The site to be covered is chemically mixed: greasy leucine and tryptophan side chains lie among acidic glutamates and the polar backbone of a strand. A binder has to shield the first from water while leaving the others with hydrogen-bond partners. The target is a DUF1292 domain-containing protein from Eubacteriales, possibly just one domain of it, and the binder is a nanobody.

Target sequence: MEWKVRRIQEADYGCEERPAGEPLQVLVTLENPAGEQKTLLVADEWLYAHEIDEGSVWTETALL

Starting nanobody: QVQLVESGGGLVQAGGSLRLSCAASGSPISYLNIGWYRQAPGKQRELVAAILSFGNPNYADSVKGRFTLSRDNAKNTVYLQMNSLKPEDTAVYYCNVLFSSNYWGQGTQVTVSS

Predicted complex (target, then binder):
Amino acid sequence: MEWKVRRIQEADYGCEERPAGEPLQVLVTLENPAGEQKTLLVADEWLYAHEIDEGSVWTETALL
Amino acid sequence: QVQLVESGGGLVQAGGSLRLSCAASGSPISYLNIGWYRQAPGKQRELVAAILSFGNPNYADSVKGRFTLSRDNAKNTVYLQMNSLKPEDTAVYYCNVLFSSNYWGQGTQVTVSS
Repeated sequence: MEWKVRRIQEADYGCEERPAGEPLQVLVTLENPAGEQKTLLVADEWLYAHEIDEGSVWTETALL
Repeated sequence: QVQLVESGGGLVQAGGSLRLSCAASGSPISYLNIGWYRQAPGKQRELVAAILSFGNPNYADSVKGRFTLSRDNAKNTVYLQMNSLKPEDTAVYYCNVLFSSNYWGQGTQVTVSS
């Protein structure tokens, strides 16, 4: 089943600070054709390196 | 930079159990997308279990019902509980960060004898 990037947002760390020494993470929302959604934190630099933006097909298989 | 260290492998008889550990440093484990992979001799590395930062564990069909993935935030560690082990589960097991350019570790050998 094909997943697409519905939304990319700044991560909300709530009351916790961004972990020291980690790359900037963003909150990614994926959606499949059935309207199911998943959210996850992904390094912004990884998205940039893979040319992934809103509307991109998420071809990574790690969603099982 | 996140570092992950695998441990807990060994030799076990078919039908037995092992618990693998994936200890993280450099980030709270709750912020990571973690996958367990395995590679048997002559085969490609395959993802067998994964847990996303906000999701429930997911499993490859070949291990569903036998393997359980969990997080222990206090120890900054992910565990892979492997039950009802079969000879075909024999492989080197690796954990890694999903959707990231992280290095692969040495892995931990699991050998299931019949």

Every structure and binding effect here is computed, and none is measured. Numbering runs sequentially along each chain, without an antibody scheme. All substitutions are in the nanobody, and each mutant is built on and compared with the current lead, initially the starting design.

Is predicted binding preserved, improved or reduced following Y to H at position 31 and L to F at position 52? Y31, in CDR1, hydrogen-bonds to the target's E16, lies against its P19 and L41, and makes a backbone hydrogen bond to its Q25. L52, in CDR2, rests on target L40.

Prediction: Improved, and both substitutions are kept. H31 trades target E16 for E22, which it both touches and hydrogen-bonds, while retaining its other contacts. F52 reaches target L63 and L64 as well as L40. A polar ring beside an acid and a greasy ring among leucines both make sense, but their contributions cannot be separated here.

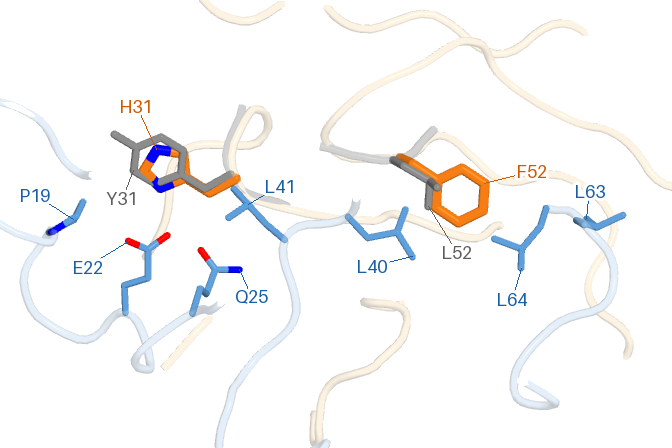
Y to H at position 31 and L to F at position 52 near target E22, L40, L63 and L64, with old side chains gray, new ones orange and target residues blue. In every panel, a dashed line is a polar contact in that particular model; the text follows the consensus of the predictions, so the two can differ.

Does combining N to D at position 33, F to L at position 54 and S to T at position 100 help or hurt? N33 (CDR1) hydrogen-bonds to the backbone of target L41, F54 (CDR2) contacts target L27, T39 and L41, and S100 (CDR3) grazes target W46.

Prediction: Hurts badly, leaving no reliable model of the complex. Aspartate lacks asparagine's hydrogen-bond donor and brings negative charge to an acidic target, though the other substitutions may also be responsible.

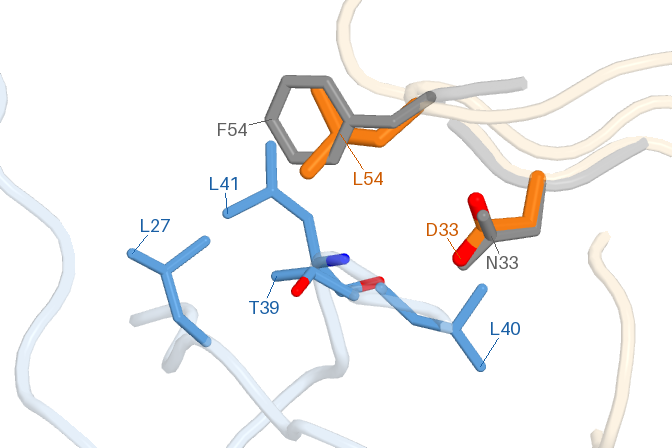
N to D at position 33 and F to L at position 54, overlaid on the earlier pose near target L27, L40 and L41.

Should a mutant with F to L at position 52, Y to L at position 59 and S to M at position 100 be considered a gain-of-binding variant? F52 covers target L40, L63 and L64, whereas Y59 (CDR2) only brushes target L63, and S100 target W46.

Prediction: Yes, it gains binding and becomes the current lead. M100 settles against target P23 and A43, and the nanobody's F99 gains a backbone-to-backbone hydrogen bond with A43. L52 keeps only target L40, and L59 stays peripheral. The new CDR3 contacts are the likeliest source of the gain, although no mutant isolates them.

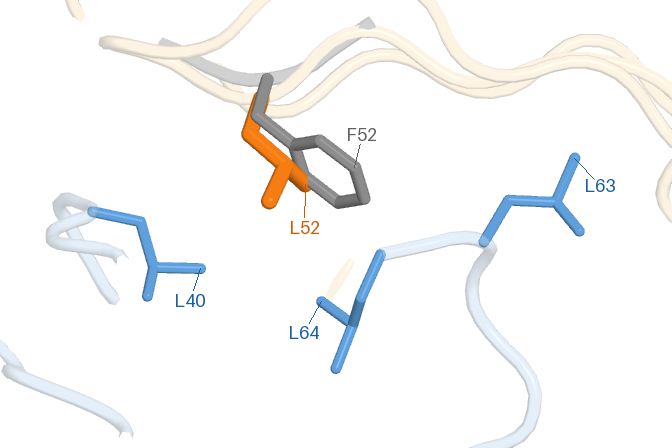
F to L at position 52 beside target L40, L63 and L64.

What does S to V at position 53 do to predicted binding? This CDR2 serine touches target L41 and hydrogen-bonds to its backbone.

Prediction: It strengthens binding, so V53 is carried forward. Valine still touches target L41 but loses the hydrogen bond, while the nanobody's L52 eases away from target L40 and its F54 from L41. A nonpolar neighbor may suit the leucine better, but the contacts alone do not explain the gain.

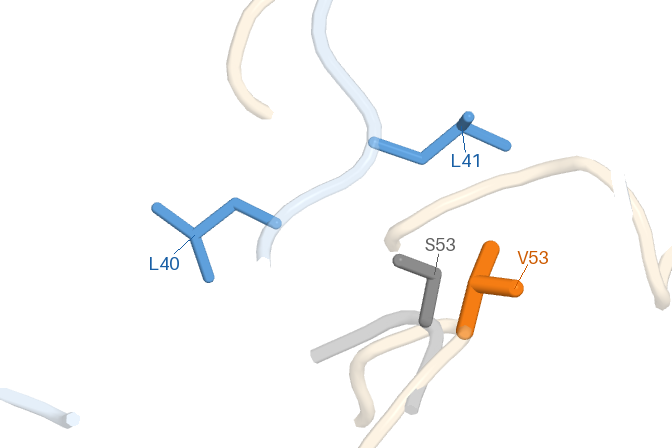
S to V at position 53 beside target L40 and L41.

Would the mutant with A to K at position 50 be expected to bind less well than the current lead? A50, in CDR2, sits just within reach of target L63.

Prediction: Yes, far less well, and no dependable binding arrangement emerges. A long, charged side chain probably has neither room nor a partner beside this leucine, despite the target's overall acidity.

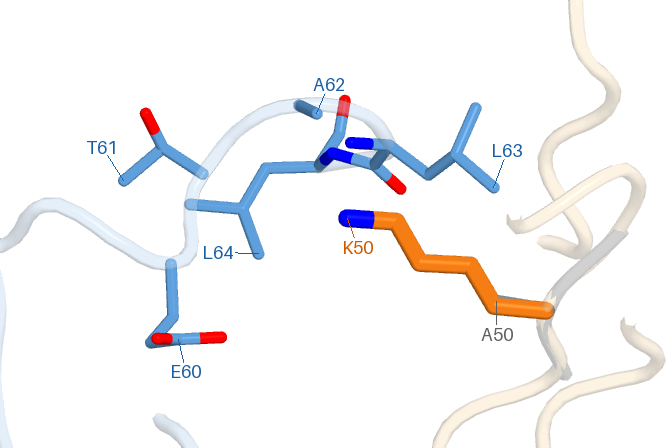
A to K at position 50, overlaid on the earlier pose near target E60, L63 and L64.

Following F to Y at position 99 and S to V at position 101, both in CDR3, is predicted binding preserved, improved or reduced? F99 nestles among target L40, V42, W46 and W58, with its backbone bonded to A43. S101 skims target W46.

Prediction: Sharply reduced, with no convincing pose. Placing a hydroxyl in a greasy pocket is the more obvious suspect, but this pair cannot settle the matter.

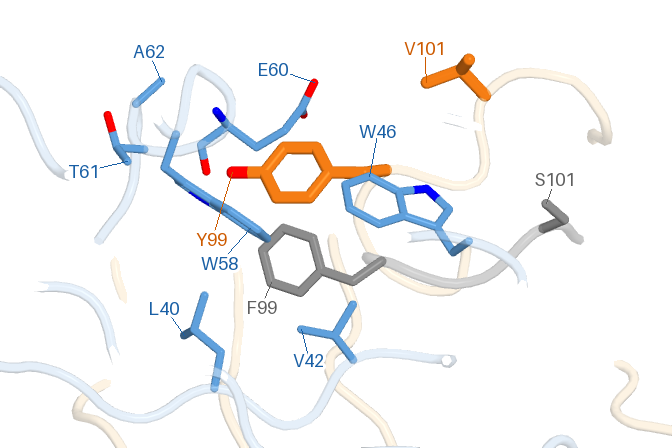
F to Y at position 99 and S to V at position 101, overlaid on the earlier pose near target V42, W46 and W58.

Does L to F at position 52 help or hurt on the current lead? The leucine now makes only glancing contact with target L40 and L64.

Prediction: Helps, and F52 is kept. The larger ring lies against both target leucines, apparently filling a gap. This suggests that the earlier mutant carrying F to L here gained in spite of that substitution, although position 53 has changed since.

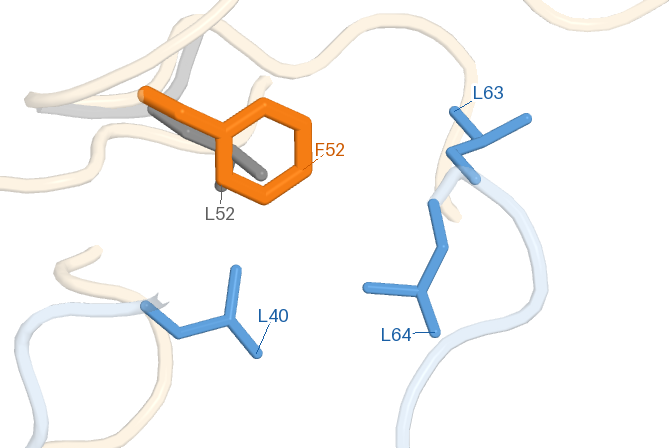
L to F at position 52 beside target L40, L63 and L64.

Is a mutant with F to T at position 54, F to W at position 99 and M to I at position 100 a gain-of-binding variant? F54 rests on target L27 and T39. F99 now touches target T61 along with L40, V42, W46 and W58, and M100 spans target P23, Q25 and A43.

Prediction: No, it loses binding heavily and cannot be placed with confidence. Threonine offers less nonpolar surface, tryptophan may overfill the pocket, and isoleucine has less reach than methionine. Any of these could matter.

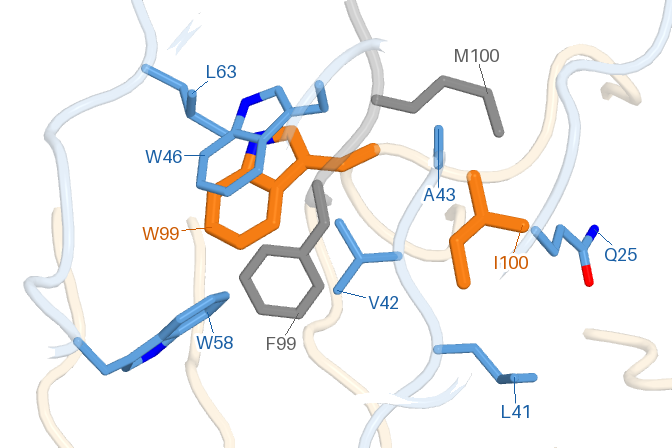
F to W at position 99 and M to I at position 100 near target Q25, A43, W46 and W58.

What does F to Y at position 99 do to predicted binding on its own? The phenylalanine sits in the target pocket lined by L40, V42, W46, W58 and T61.

Prediction: It weakens binding severely, and the pose becomes unreliable. One added hydroxyl is enough, probably because it crowds the pocket or is buried without a good partner.

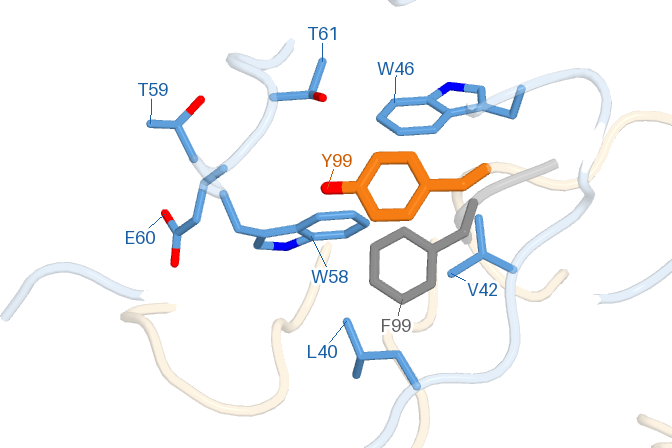
F to Y at position 99 among target L40, V42, W46 and W58.

Would N to F at position 33 with N to E at position 58 be expected to bind less well than the current lead? N33 holds the backbone of target L41, and N58, in CDR2, leans on target L63.

Prediction: Yes, much less well, with no trustworthy complex. Phenylalanine cannot make the side-chain hydrogen bond, and glutamate puts a charge beside a leucine, so either could be the cause.

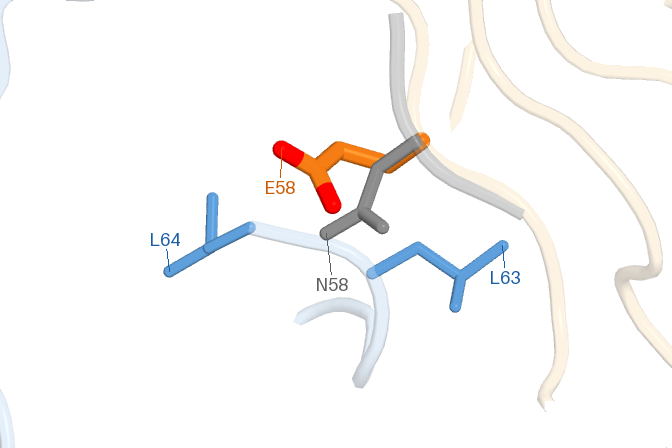
N to E at position 58, overlaid on the earlier pose near target L63 and L64.

Is predicted binding preserved, improved or reduced by S to Y at position 27? This CDR1 serine touches and hydrogen-bonds to target E22.

Prediction: Reduced, so the serine stays. Y27 still touches target E22 but hydrogen-bonds to Q25 instead, and the nanobody's H31 loses both its packing and its hydrogen bond with E22. The bulky ring seems to disrupt a shared hold on that glutamate.

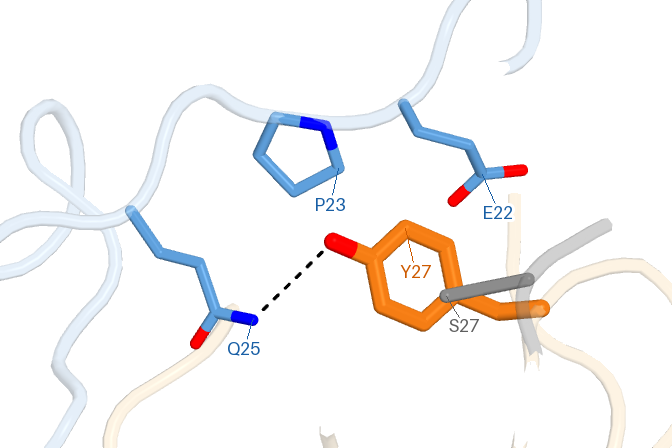
S to Y at position 27 beside target E22, P23 and Q25.

Does F to M at position 99 help or hurt? The ring in question lies against the target's W46 and W58 and their pocket neighbors.

Prediction: Hurts greatly, and no credible pose is found. Methionine is nonpolar too, so greasiness seems insufficient without a flat, rigid ring.

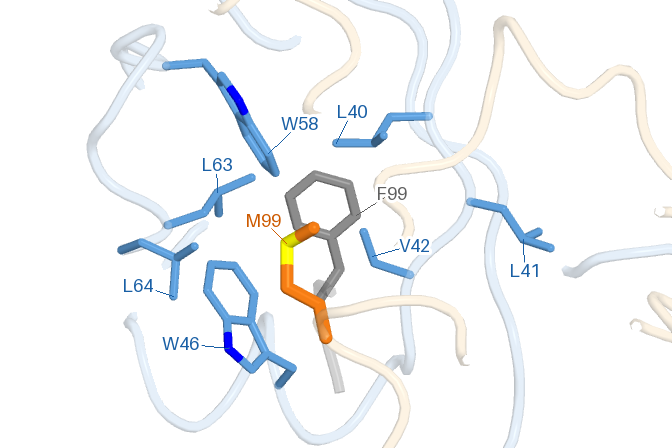
F to M at position 99 near target L40, V42, W46 and W58.

Should N to R at position 33, F to M at position 54 and M to Q at position 100 together count as a gain of binding? N33 bonds to the target's L41 backbone, F54 covers its L27 and T39, and M100 meets its P23, Q25 and A43.

Prediction: No, the loss is large and the complex uncertain. Arginine can donate hydrogen bonds but may be too long for this one. Losing a ring at 54 and adding polarity at 100 are equally plausible causes.

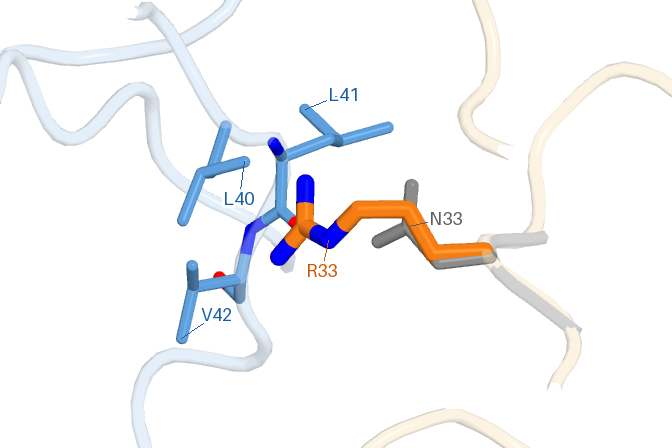
N to R at position 33, overlaid on the earlier pose near target L40, L41 and V42.

What does H to Y at position 31 do to predicted binding? H31 touches target P19 and E22, hydrogen-bonds to E22 and makes a backbone bond to Q25.

Prediction: It weakens binding drastically, leaving the pose in doubt. The starting design accommodates tyrosine here, so the effect depends on context. Perhaps the interface has come to rely on histidine's bond to target E22.

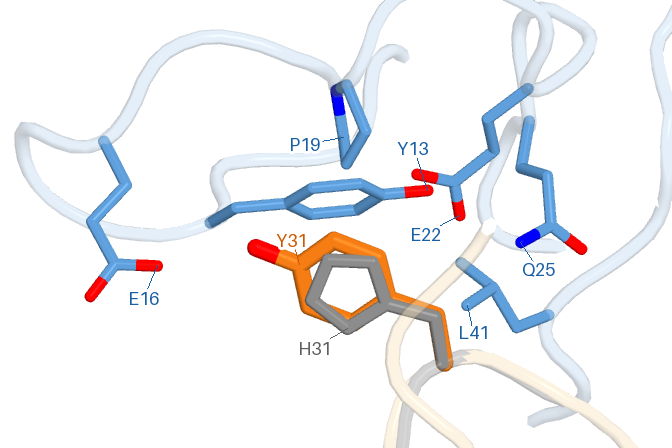
H to Y at position 31, overlaid on the earlier pose near target E16, P19, E22 and Q25.

Would F to Y at position 54 with F to R at position 99 be expected to bind less well than the current lead? F54 contacts target L27 and T39, and F99 occupies the target's tryptophan-lined pocket.

Prediction: Yes, by a wide margin, with no secure placement. Burying arginine's charge is probably costly enough to hide any effect of Y54.

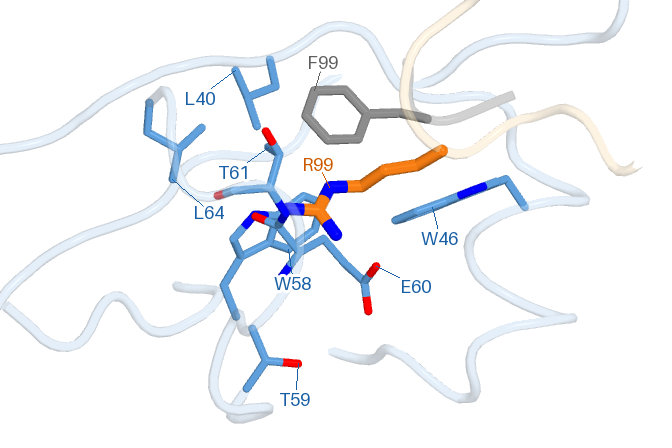
F to R at position 99, overlaid on the earlier pose near target W46, W58 and E60.

With F to Y at position 52 and F to I at position 99, is predicted binding preserved, improved or reduced? F52 lies on target L40 and L64, and F99 meets L40 too, along with the pocket tryptophans.

Prediction: Greatly reduced, and the modelled complex is unconvincing. Branched isoleucine probably fills the pocket poorly, and Y52 may add a misplaced hydroxyl among leucines.

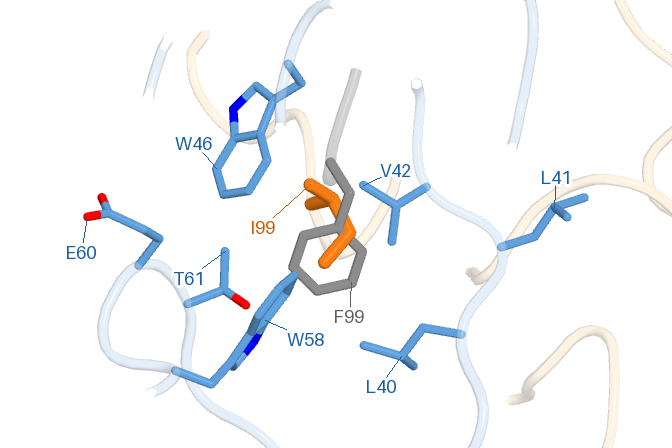
F to I at position 99 near target L40, V42, W46 and W58.

Does combining S to Y at position 27, L to P at position 59 and S to D at position 101 help or hurt? S27 bonds to target E22, L59 brushes target L63, and S101 grazes target E45 and W46.

Prediction: Hurts severely, with no reliable pose. Y27 alone is less damaging, so the others probably contribute: proline may distort the nanobody's backbone, and aspartate may repel target E45.

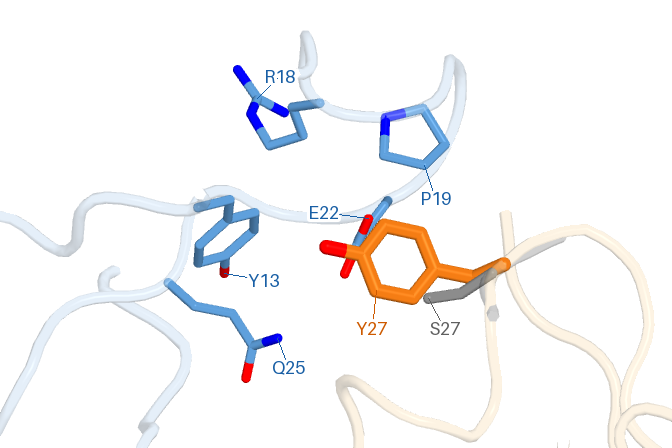
S to Y at position 27, overlaid on the earlier pose near target P19, E22 and Q25.

Is a mutant with S to Y at position 27, F to I at position 54 and M to H at position 100 a gain-of-binding variant? The old residues contact, respectively, the target's E22, its L27 and T39, and its P23, Q25 and A43.

Prediction: No, it loses a great deal of binding, and the nanobody shifts on the target. Y27 now meets target L41, I54 moves to target W3, L30, K38 and W58, and H100 retains only target A43. The nanobody's H31 no longer rests on target E22. The new contacts evidently fail to make up for the old ones.

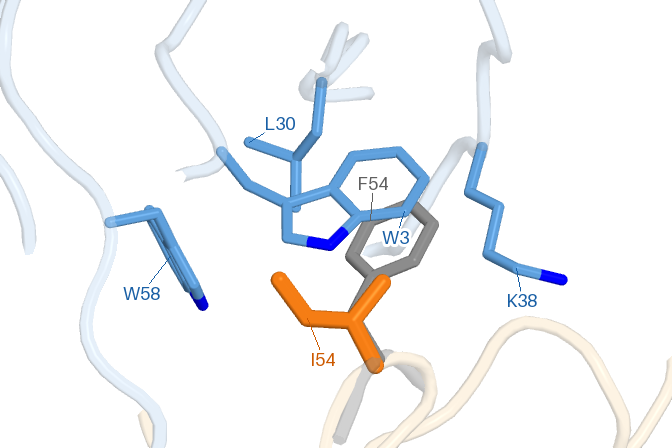
F to I at position 54 near target W3, L30, K38 and W58, with the old binder overlaid on the new pose.

What does F to V at position 99 do to predicted binding? F99 contacts target L40, V42, W46, W58 and T61, and its backbone bonds to A43.

Prediction: It weakens binding profoundly, and no believable pose remains. Valine is probably too short to fill the pocket.

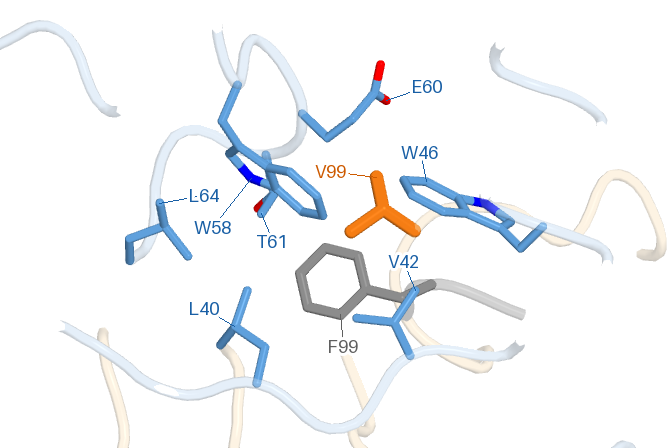
F to V at position 99, overlaid on the earlier pose near target V42, W46 and W58.

The best design overall carries H31, F52, V53, L59 and M100. Its modelled interface is confident, and it is predicted to bind far better than the start.

Final nanobody: QVQLVESGGGLVQAGGSLRLSCAASGSPISHLNIGWYRQAPGKQRELVAAIFVFGNPNLADSVKGRFTLSRDNAKNTVYLQMNSLKPEDTAVYYCNVLFMSNYWGQGTQVTVSS

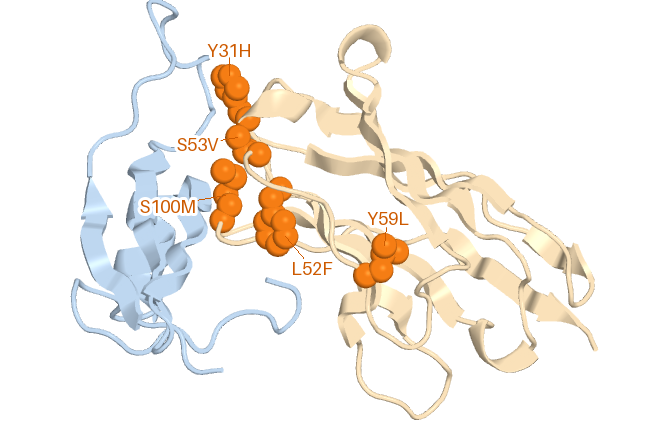
The final complex, with the target pale blue, the nanobody pale orange and side chains that differ from the start as orange spheres.

What does this target want from a binder? Above all, the predictions favor phenylalanine at position 99, in the target pocket of L40, V42, W46, W58 and T61, with its backbone bonded to A43. Tyrosine, methionine and valine each fare far worse alone, as do combinations containing tryptophan, arginine or isoleucine there.

Around that anchor, they favor nonpolar side chains: F52 against target L40 and L64, V53 against target L41, and a small A50 beside target L63. F54 on target L27 and T39, and M100 on target P23, Q25 and A43, also look worth keeping, though neither is tested alone. L59 has no demonstrated role.

At the polar edge, the predictions favor a small S27 and a histidine at 31, both hydrogen-bonded to target E22. N33 is best left on the target's L41 backbone, with the caveat that it is only ever replaced in combinations. The things to avoid are bulk at 27, tyrosine at 31 in the finished interface, lysine at 50, and any departure from a plain phenyl ring at 99.